# Tuning a minibinder against a Lachnospiraceae baseplate protein

The surface covered by this binder combined an exposed strand edge, a helix bearing hydrophobic side chains, and several loops with polar and acidic residues. It belonged to a baseplate J/gp47 family protein from Lachnospiraceae.

Target sequence: MTVGGTVHVVITDSDDYGEASSTLVQYVQQTLDPEETAGEGYGLAPIGHVVSVASASPVSIEVKTTVTFEEGHNWSNTKAAIAEAVDAYFLELRKNWSETSQTIVRVSQIENRILGVDGVVDVTGTKLNGTASNMTLTEFCIPKLGGVSA

The 87-residue minibinder met that surface mainly with three strands and a helix, its third strand pairing with the target's backbone.

Starting design: QVRFRDDDDDGRVRYRKPDDGLPFARYFRSDGTMEASAPLPIRDEDGEVRYIPLRIIGNGPDAPELFDRIRRYIREVLEELEEEEEQ

Backbone model:
Amino acid sequence: MTVGGTVHVVITDSDDYGEASSTLVQYVQQTLDPEETAGEGYGLAPIGHVVSVASASPVSIEVKTTVTFEEGHNWSNTKAAIAEAVDAYFLELRKNWSETSQTIVRVSQIENRILGVDGVVDVTGTKLNGTASNMTLTEFCIPKLGGVSA
Amino acid sequence: QVRFRDDDDDGRVRYRKPDDGLPFARYFRSDGTMEASAPLPIRDEDGEVRYIPLRIIGNGPDAPELFDRIRRYIREVLEELEEEEEQ
Repeated sequence: MTVGGTVHVVITDSDDYGEASSTLVQYVQQTLDPEETAGEGYGLAPIGHVVSVASASPVSIEVKTTVTFEEGHNWSNTKAAIAEAVDAYFLELRKNWSETSQTIVRVSQIENRILGVDGVVDVTGTKLNGTASNMTLTEFCIPKLGGVSA
Repeated sequence: QVRFRDDDDDGRVRYRKPDDGLPFARYFRSDGTMEASAPLPIRDEDGEVRYIPLRIIGNGPDAPELFDRIRRYIREVLEELEEEEEQ
């Protein structure tokens, strides 16, 4: 009995766990099921099985938040450290992307990371792309920091 | 074989097999869709091996069969790397 259908393969880059280049996508596509002979068994996939390879899709997230600073700190001199802390959280999410059922970008995690930045006293009112709630991504998507602002 | 279950809202069951040192996971949704993950080894221009994070998603036997083929390929690459170290 022949079993057929399309199998979807999604990849990220091994360097930053971000969007895979078209070159990498094509390399994996040719390894698994060459497009010119789709489903004919010239790659790792058996005859009758069509494989479609694509990169995970980055979702750019704008983080808006209200930060209370210690004396000597303000948004201008602390923004870079705040962005770095939030970007590190997004990297952790991308590293775990392939091993988790669902990627959830959590407001509480972002606020916790910002609170750890030197000079930050309090963090309130955090929004992700304008919404004050956690953001759930599909299994085809990865989070990318678009920016951090007041 | 080490296994664990993730009680997420979509009914996924996560499965891991760490006994060969390579992380992978296999999930089944309530609708019968299989998801699996594996680190796909590739060689870069300098001949160094990089592990590409990869998810496999599909219905029916196609996705498990592809996953088994990828696991076998990973084994072959690891054997080649061991042979190169002996030289």

All structures and binding outcomes here were computed, and none was measured in an experiment. Each variant was made by mutating the best design so far.

## 1. Leu54Lys

Leu54, on the binder's third strand, rested against the target's Val9 and Ile11. Replacing it with lysine was predicted to weaken binding severely, and the starting design stayed. No reliable bound arrangement emerged, probably because a charge was being forced into a hydrophobic patch beside the paired strands.

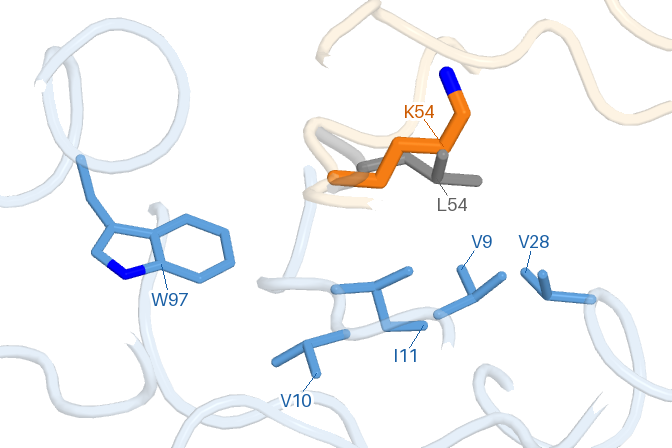
Leu54Lys near target Val9, Ile11 and Val28, with the old side chain in gray, the new one in orange and target residues in blue. The close-ups each come from a single predicted structure, whose polar contacts are dashed; the text goes by what most predictions agree on, which may be fewer bonds.

## 2. Asp62Glu + Glu65Thr

On the binder's helix, Asp62 touched the target's Val7 and hydrogen-bonded to its His49, while Glu65 lay against its Pro46 and His49. The modelled interaction got stronger, and both mutations were carried forward.

Glu62 still touched His49 but without the hydrogen bond, and Thr65 kept the same partners. Binder residues 62 and 66 both lost contact with Val7. These contacts did not explain the gain, and neither mutation could be credited alone.

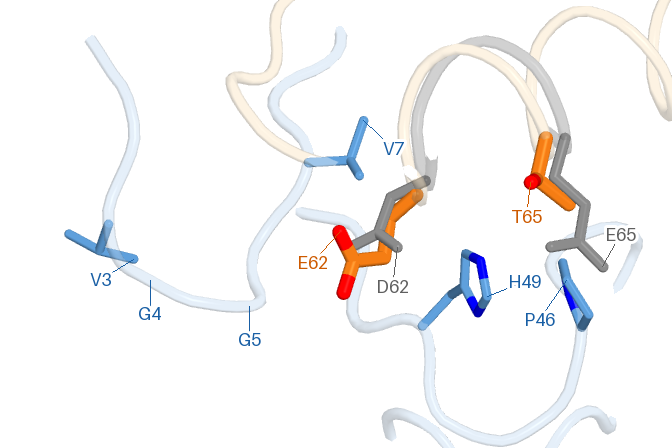
Asp62Glu + Glu65Thr with target Gly5, Val7, Pro46 and His49.

## 3. Pro61Phe

Pro61, early in the binder's helix, had no lasting contact with the target. With phenylalanine there, predicted affinity was essentially unchanged, so proline stayed. The ring found no partner either, suggesting that hydrophobic bulk offered little this far from the target.

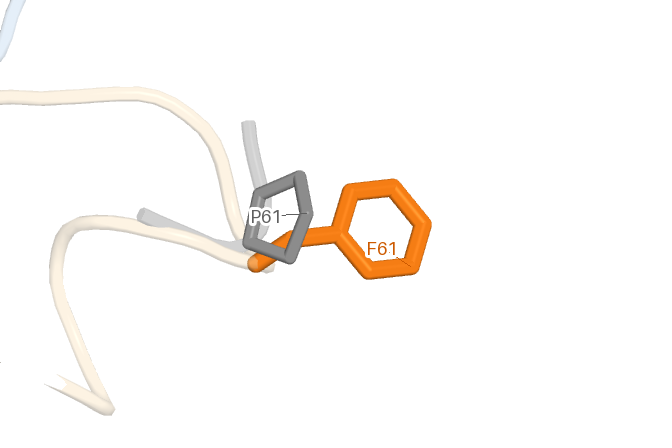
Pro61Phe, with no target residue near enough to be drawn.

## 4. Ile70Arg

Further along the binder's helix, Ile70 leaned on the target's Leu32. Arginine was expected to reduce affinity sharply and was discarded. The complex could no longer be modelled with confidence. As at position 54, the likely cause was a charged side chain giving up water to enter a nonpolar site.

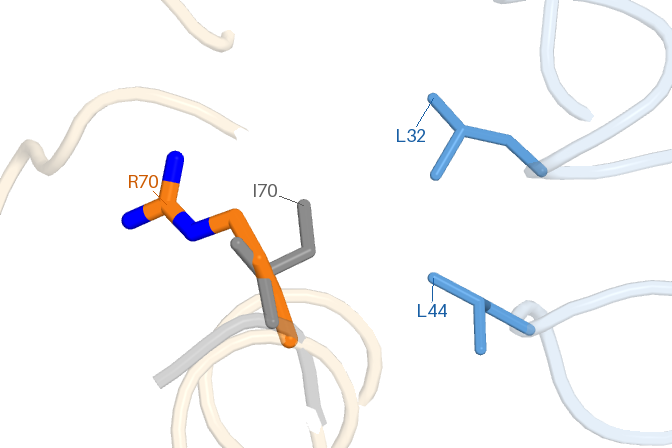
Ile70Arg beside target Leu32 and Leu44.

## 5. Asp8Val

The binder's loop residue Asp8 had hydrogen-bonded to the target's Ser101 at the start, but had no stable partner in the best design so far. Valine left the modelled interaction about as strong as before and was not kept. It also stayed clear of the target, and although the binder's Leu66 regained contact with target Val7, no benefit followed.

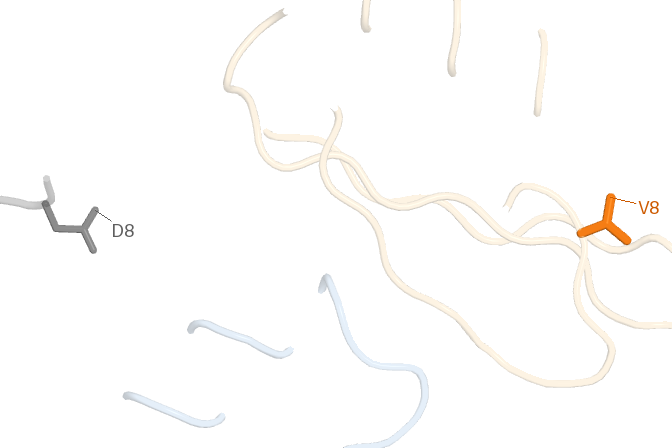
Asp8Val, with the earlier binder overlaid on the new pose and no target residue close enough to show.

## 6. Arg55Lys

Arg55, on the binder's third strand, paired backbone to backbone with the target's Val10. It also hydrogen-bonded to the target backbone at Trp97 and Thr100 and lay against Trp97 and Ser98. Lysine was predicted to strengthen binding and joined the best design so far.

Lys55 preserved those contacts and added a hydrogen bond to the backbone of target Glu139. Its compact amino group may have fitted among the backbone oxygens better than arginine's broad, flat tip.

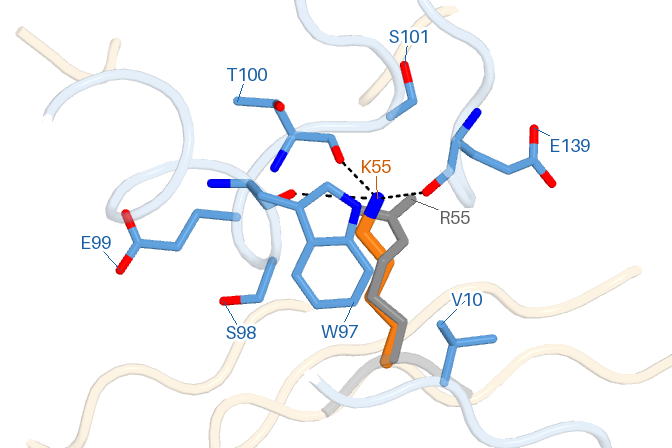
Arg55Lys among target Val10, Trp97, Ser98, Thr100 and Glu139.

## 7. Arg50Phe + Ile57Ala

At one end of the binder's third strand, Arg50 formed a salt bridge with the target's Asp13 and a hydrogen bond with its Ser14. At the other, Ile57 paired with the backbone of target His8 and touched Glu139 and Phe140. Predicted affinity fell steeply, and the pair was dropped.

Phe50 had no lasting partner, and Ala57 retained only the backbone bond. Elsewhere, the binder's Pro53 and Ala63 lost contacts, while its Tyr27 reached target Glu99. Losing side-chain support at both ends of the strand probably mattered, though the share of each mutation was unclear.

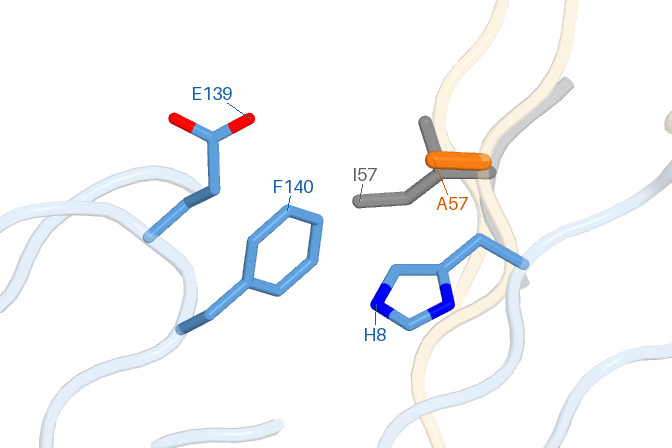
Ile57Ala next to target His8, Glu139 and Phe140.

## 8. Phe24Ala + Tyr27Glu

Neither of these binder residues, Phe24 in a loop and Tyr27 on the first strand, consistently touched the target. Replacing both made no appreciable difference to predicted binding, and the originals stayed. The new residues were equally detached, suggesting that the two rings contributed little to the interface.

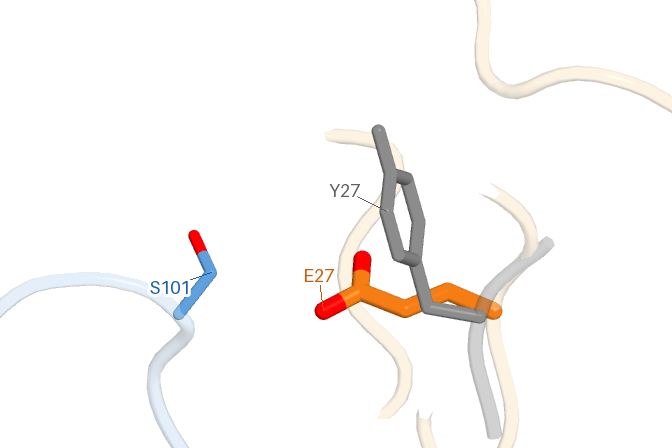
The binder's Tyr27Glu mutation near target Ser101.

## 9. Ser37Leu + Pro61Ala

Ser37, on the binder's second strand, sat against the target's Ser98 and hydrogen-bonded to its backbone, whereas binder Pro61 had no regular partner. The modelled interaction became much weaker, so neither mutation was retained.

The binder shifted, leaving Leu37 and Ala61 without stable contacts. Its Arg29 lost a salt bridge to target Glu139, its Leu54 left target Ile11, and its Glu62 left target Gly5. The larger side chain at position 37 may have pushed the partners out of alignment.

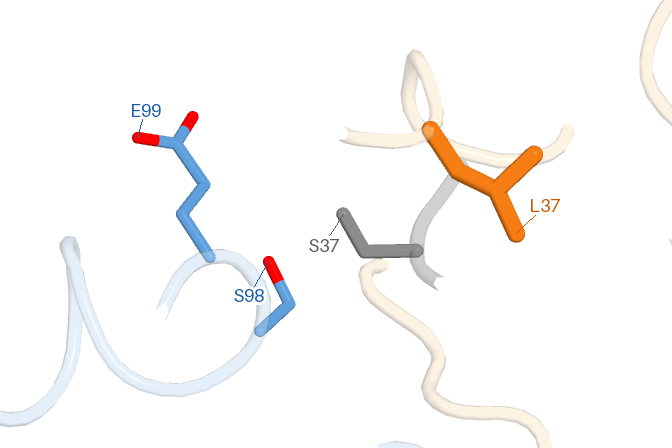
Ser37Leu with target Ser98 and Glu99.

## 10. Ser37Leu

This variant changed only Ser37, the binder residue bonded to the backbone of target Ser98. Leucine alone was expected to reduce affinity, though less than the preceding pair, and serine stayed.

Leu37 touched the target's Ser98, Glu99 and Thr100, but the hydrogen bond disappeared, as did binder Lys55's contact with Ser98. A small polar residue seemed to suit this target loop better. The comparison also suggested that Pro61Ala had added to the earlier loss, at least alongside leucine.

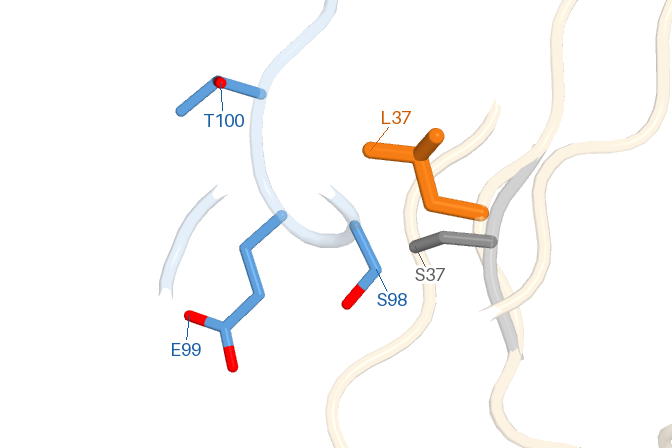
Ser37Leu beside target Ser98, Glu99 and Thr100.

## 11. Lys55Val + Arg69His

Besides pairing with target Val10, the binder's Lys55 bonded to the target backbone at Trp97, Thr100 and Glu139. Arg69, on the binder's helix, bonded to the backbone of target Leu44 and touched Pro46. Expected affinity held roughly level, and the best design so far was unchanged.

His69 reproduced arginine's contacts. Val55 kept the strand pairing and the packing against target Trp97 and Ser98 but lost the side-chain hydrogen bonds, and binder Ala63 left target Val7. Either those interactions were dispensable or histidine compensated for them.

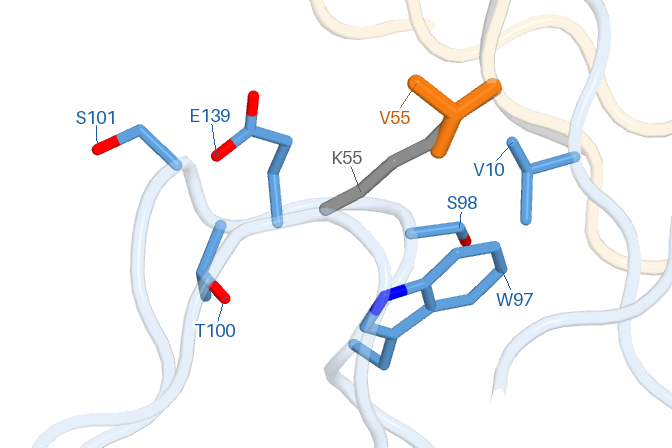
Lys55Val among target Val10, Trp97, Ser98, Thr100 and Glu139.

## 12. Arg50Lys + Arg69Phe

The binder's Arg50 engaged target Asp13 and Ser14, while its Arg69 engaged target Leu44 and Pro46. Swapping both was predicted to weaken binding, and the arginines remained.

Lys50 traded its partners for a salt bridge with target Asp15. Phe69 still touched Pro46, but its ring could not supply the hydrogen bond to Leu44. The binder's Pro53 and Ala63 also lost contacts. The missing bonds plausibly outweighed any relief from binder Glu35 moving away from the like-charged target Glu139.

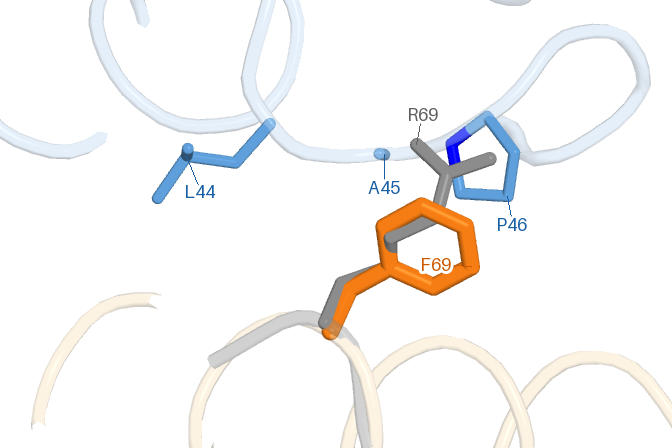
Arg69Phe against target Leu44, Ala45 and Pro46.

## 13. Pro23Arg

Pro23, in a binder loop, only grazed the target's Glu99. Arginine was expected to enhance affinity and was carried forward. It lay along Glu99 and formed a salt bridge with it, so the gain probably came from a long, positive side chain reaching an acidic group that proline could not engage.

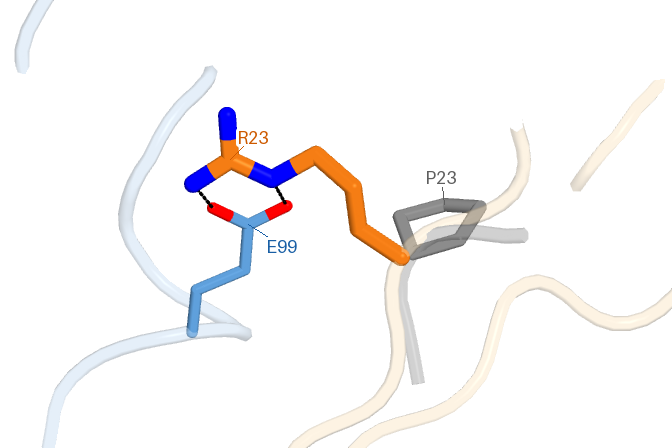
Pro23Arg beside target Glu99.

## 14. Leu40Phe + Tyr51Trp

Leu40, on the binder's second strand, touched Val28 in the target's helix, while Tyr51, on the third strand, just brushed target Ser14. Together the mutations strengthened the modelled interaction, and both were kept.

Phe40 spread across the target's Val28, Thr31 and Leu32, whereas Trp51 remained marginal. The binder's Val2 and Phe4 gained backbone hydrogen bonds to target Ser101 and Glu99, respectively, and its Pro53 left Ser14. Fuller coverage of the helix was a plausible cause, but Leu40Phe was never tried alone.

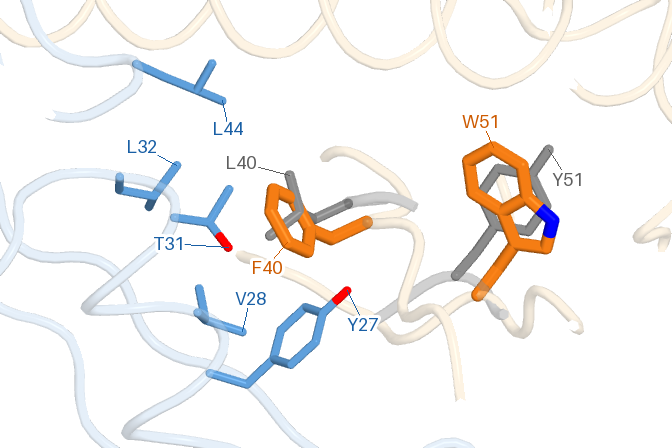
Leu40Phe + Tyr51Trp with target Tyr27, Val28, Thr31, Leu32 and Leu44.

## 15. Ile42Leu + Glu76Arg

Ile42, on the binder's second strand, nestled against the target's Leu24 and Tyr27, while Glu76 on the binder's helix had no persistent contact. Predicted binding weakened, and the variant was set aside.

Leu42 reached only target Tyr27, and Arg76 found no partner. The backbone bonds from binder Val2 and Phe4 vanished, although its Glu35, Arg50 and Pro53 gained contacts. Isoleucine's branching may have fitted the target helix better, but an effect of the charge reversal could not be excluded.

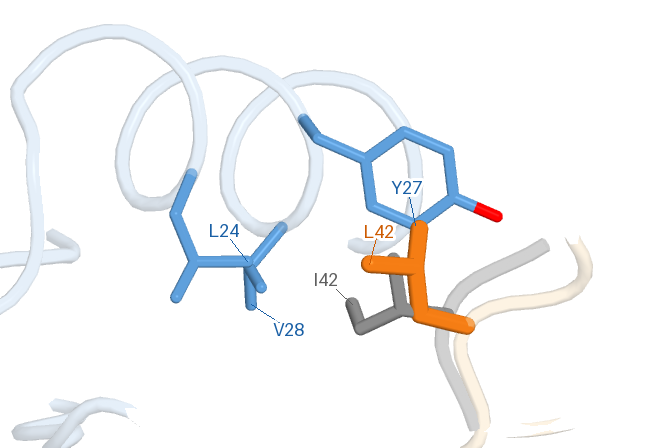
Ile42Leu near target Leu24, Tyr27 and Val28.

## 16. Pro53Gly

Pro53, within the binder's third strand, made a backbone hydrogen bond with the target's Thr12 and rested on its Tyr17. Glycine was expected to reduce affinity, so proline stayed.

Gly53 still bonded to Thr12 but lost Tyr17. The binder's Val2 and Phe4 again lost their backbone bonds, despite gains at its Ser37, Arg50 and Ile52. Removing the ring probably cost both packing and rigidity.

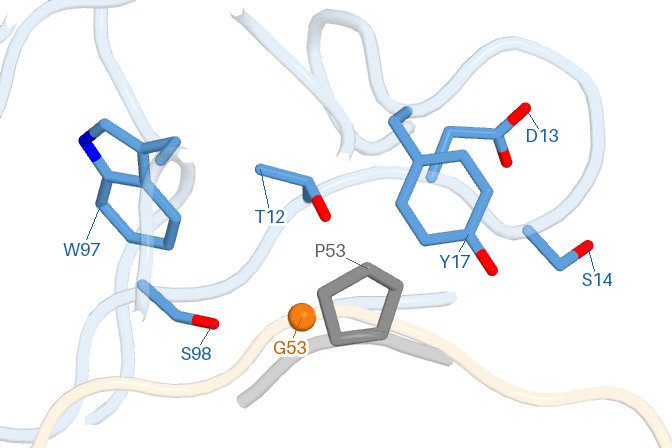
Pro53Gly with target Thr12, Asp13, Ser14 and Tyr17.

## The final design

The best design overall was variant 14, carrying Pro23Arg + Leu40Phe + Tyr51Trp + Arg55Lys + Asp62Glu + Glu65Thr. It was predicted to bind far more strongly than the starting design, with a confidently modelled interface.

Final sequence: QVRFRDDDDDGRVRYRKPDDGLRFARYFRSDGTMEASAPFPIRDEDGEVRWIPLKIIGNGPEAPTLFDRIRRYIREVLEELEEEEEQ

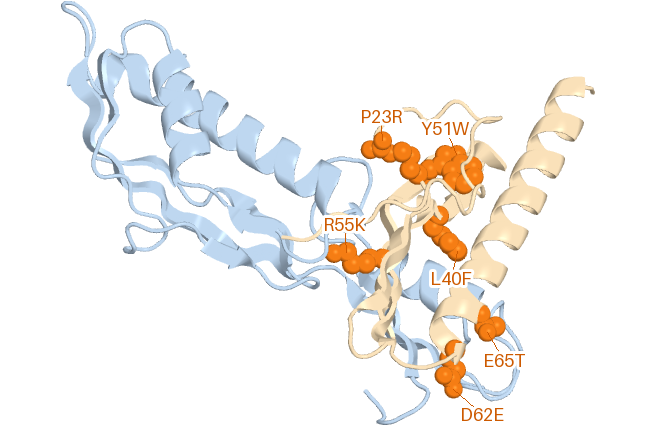
The whole final complex, with the target in pale blue, the binder in pale orange and side chains that differ from the start as orange spheres.

## What this target wants from a binder

The predictions favored a binder strand paired with the target's His8, Val10 and Thr12, supported by hydrophobic side chains. Binder Leu54 covered target Val9 and Ile11, while binder Phe40, Ile42 and Ile70 covered the target helix from Leu24 to Leu32. Proline suited binder position 53, and Ile57 supplied packing against target Phe140.

Around that core, the models favored positive binder residues facing acidic target residues: Arg23 at Glu99, Arg29 at Glu139 and Arg50 at Asp13. Position 37 did better with small, polar serine than with leucine. Lysine outperformed arginine at 55, although valine was tolerated alongside His69, and position 69 appeared to prefer a hydrogen-bond donor.

The clearest things to avoid were positive charge at binder positions 54 and 70, bulk at 37 and glycine at 53. Paired mutations that removed Arg50 also lowered predicted affinity, while variants that changed only residues out of contact with the target left it about the same.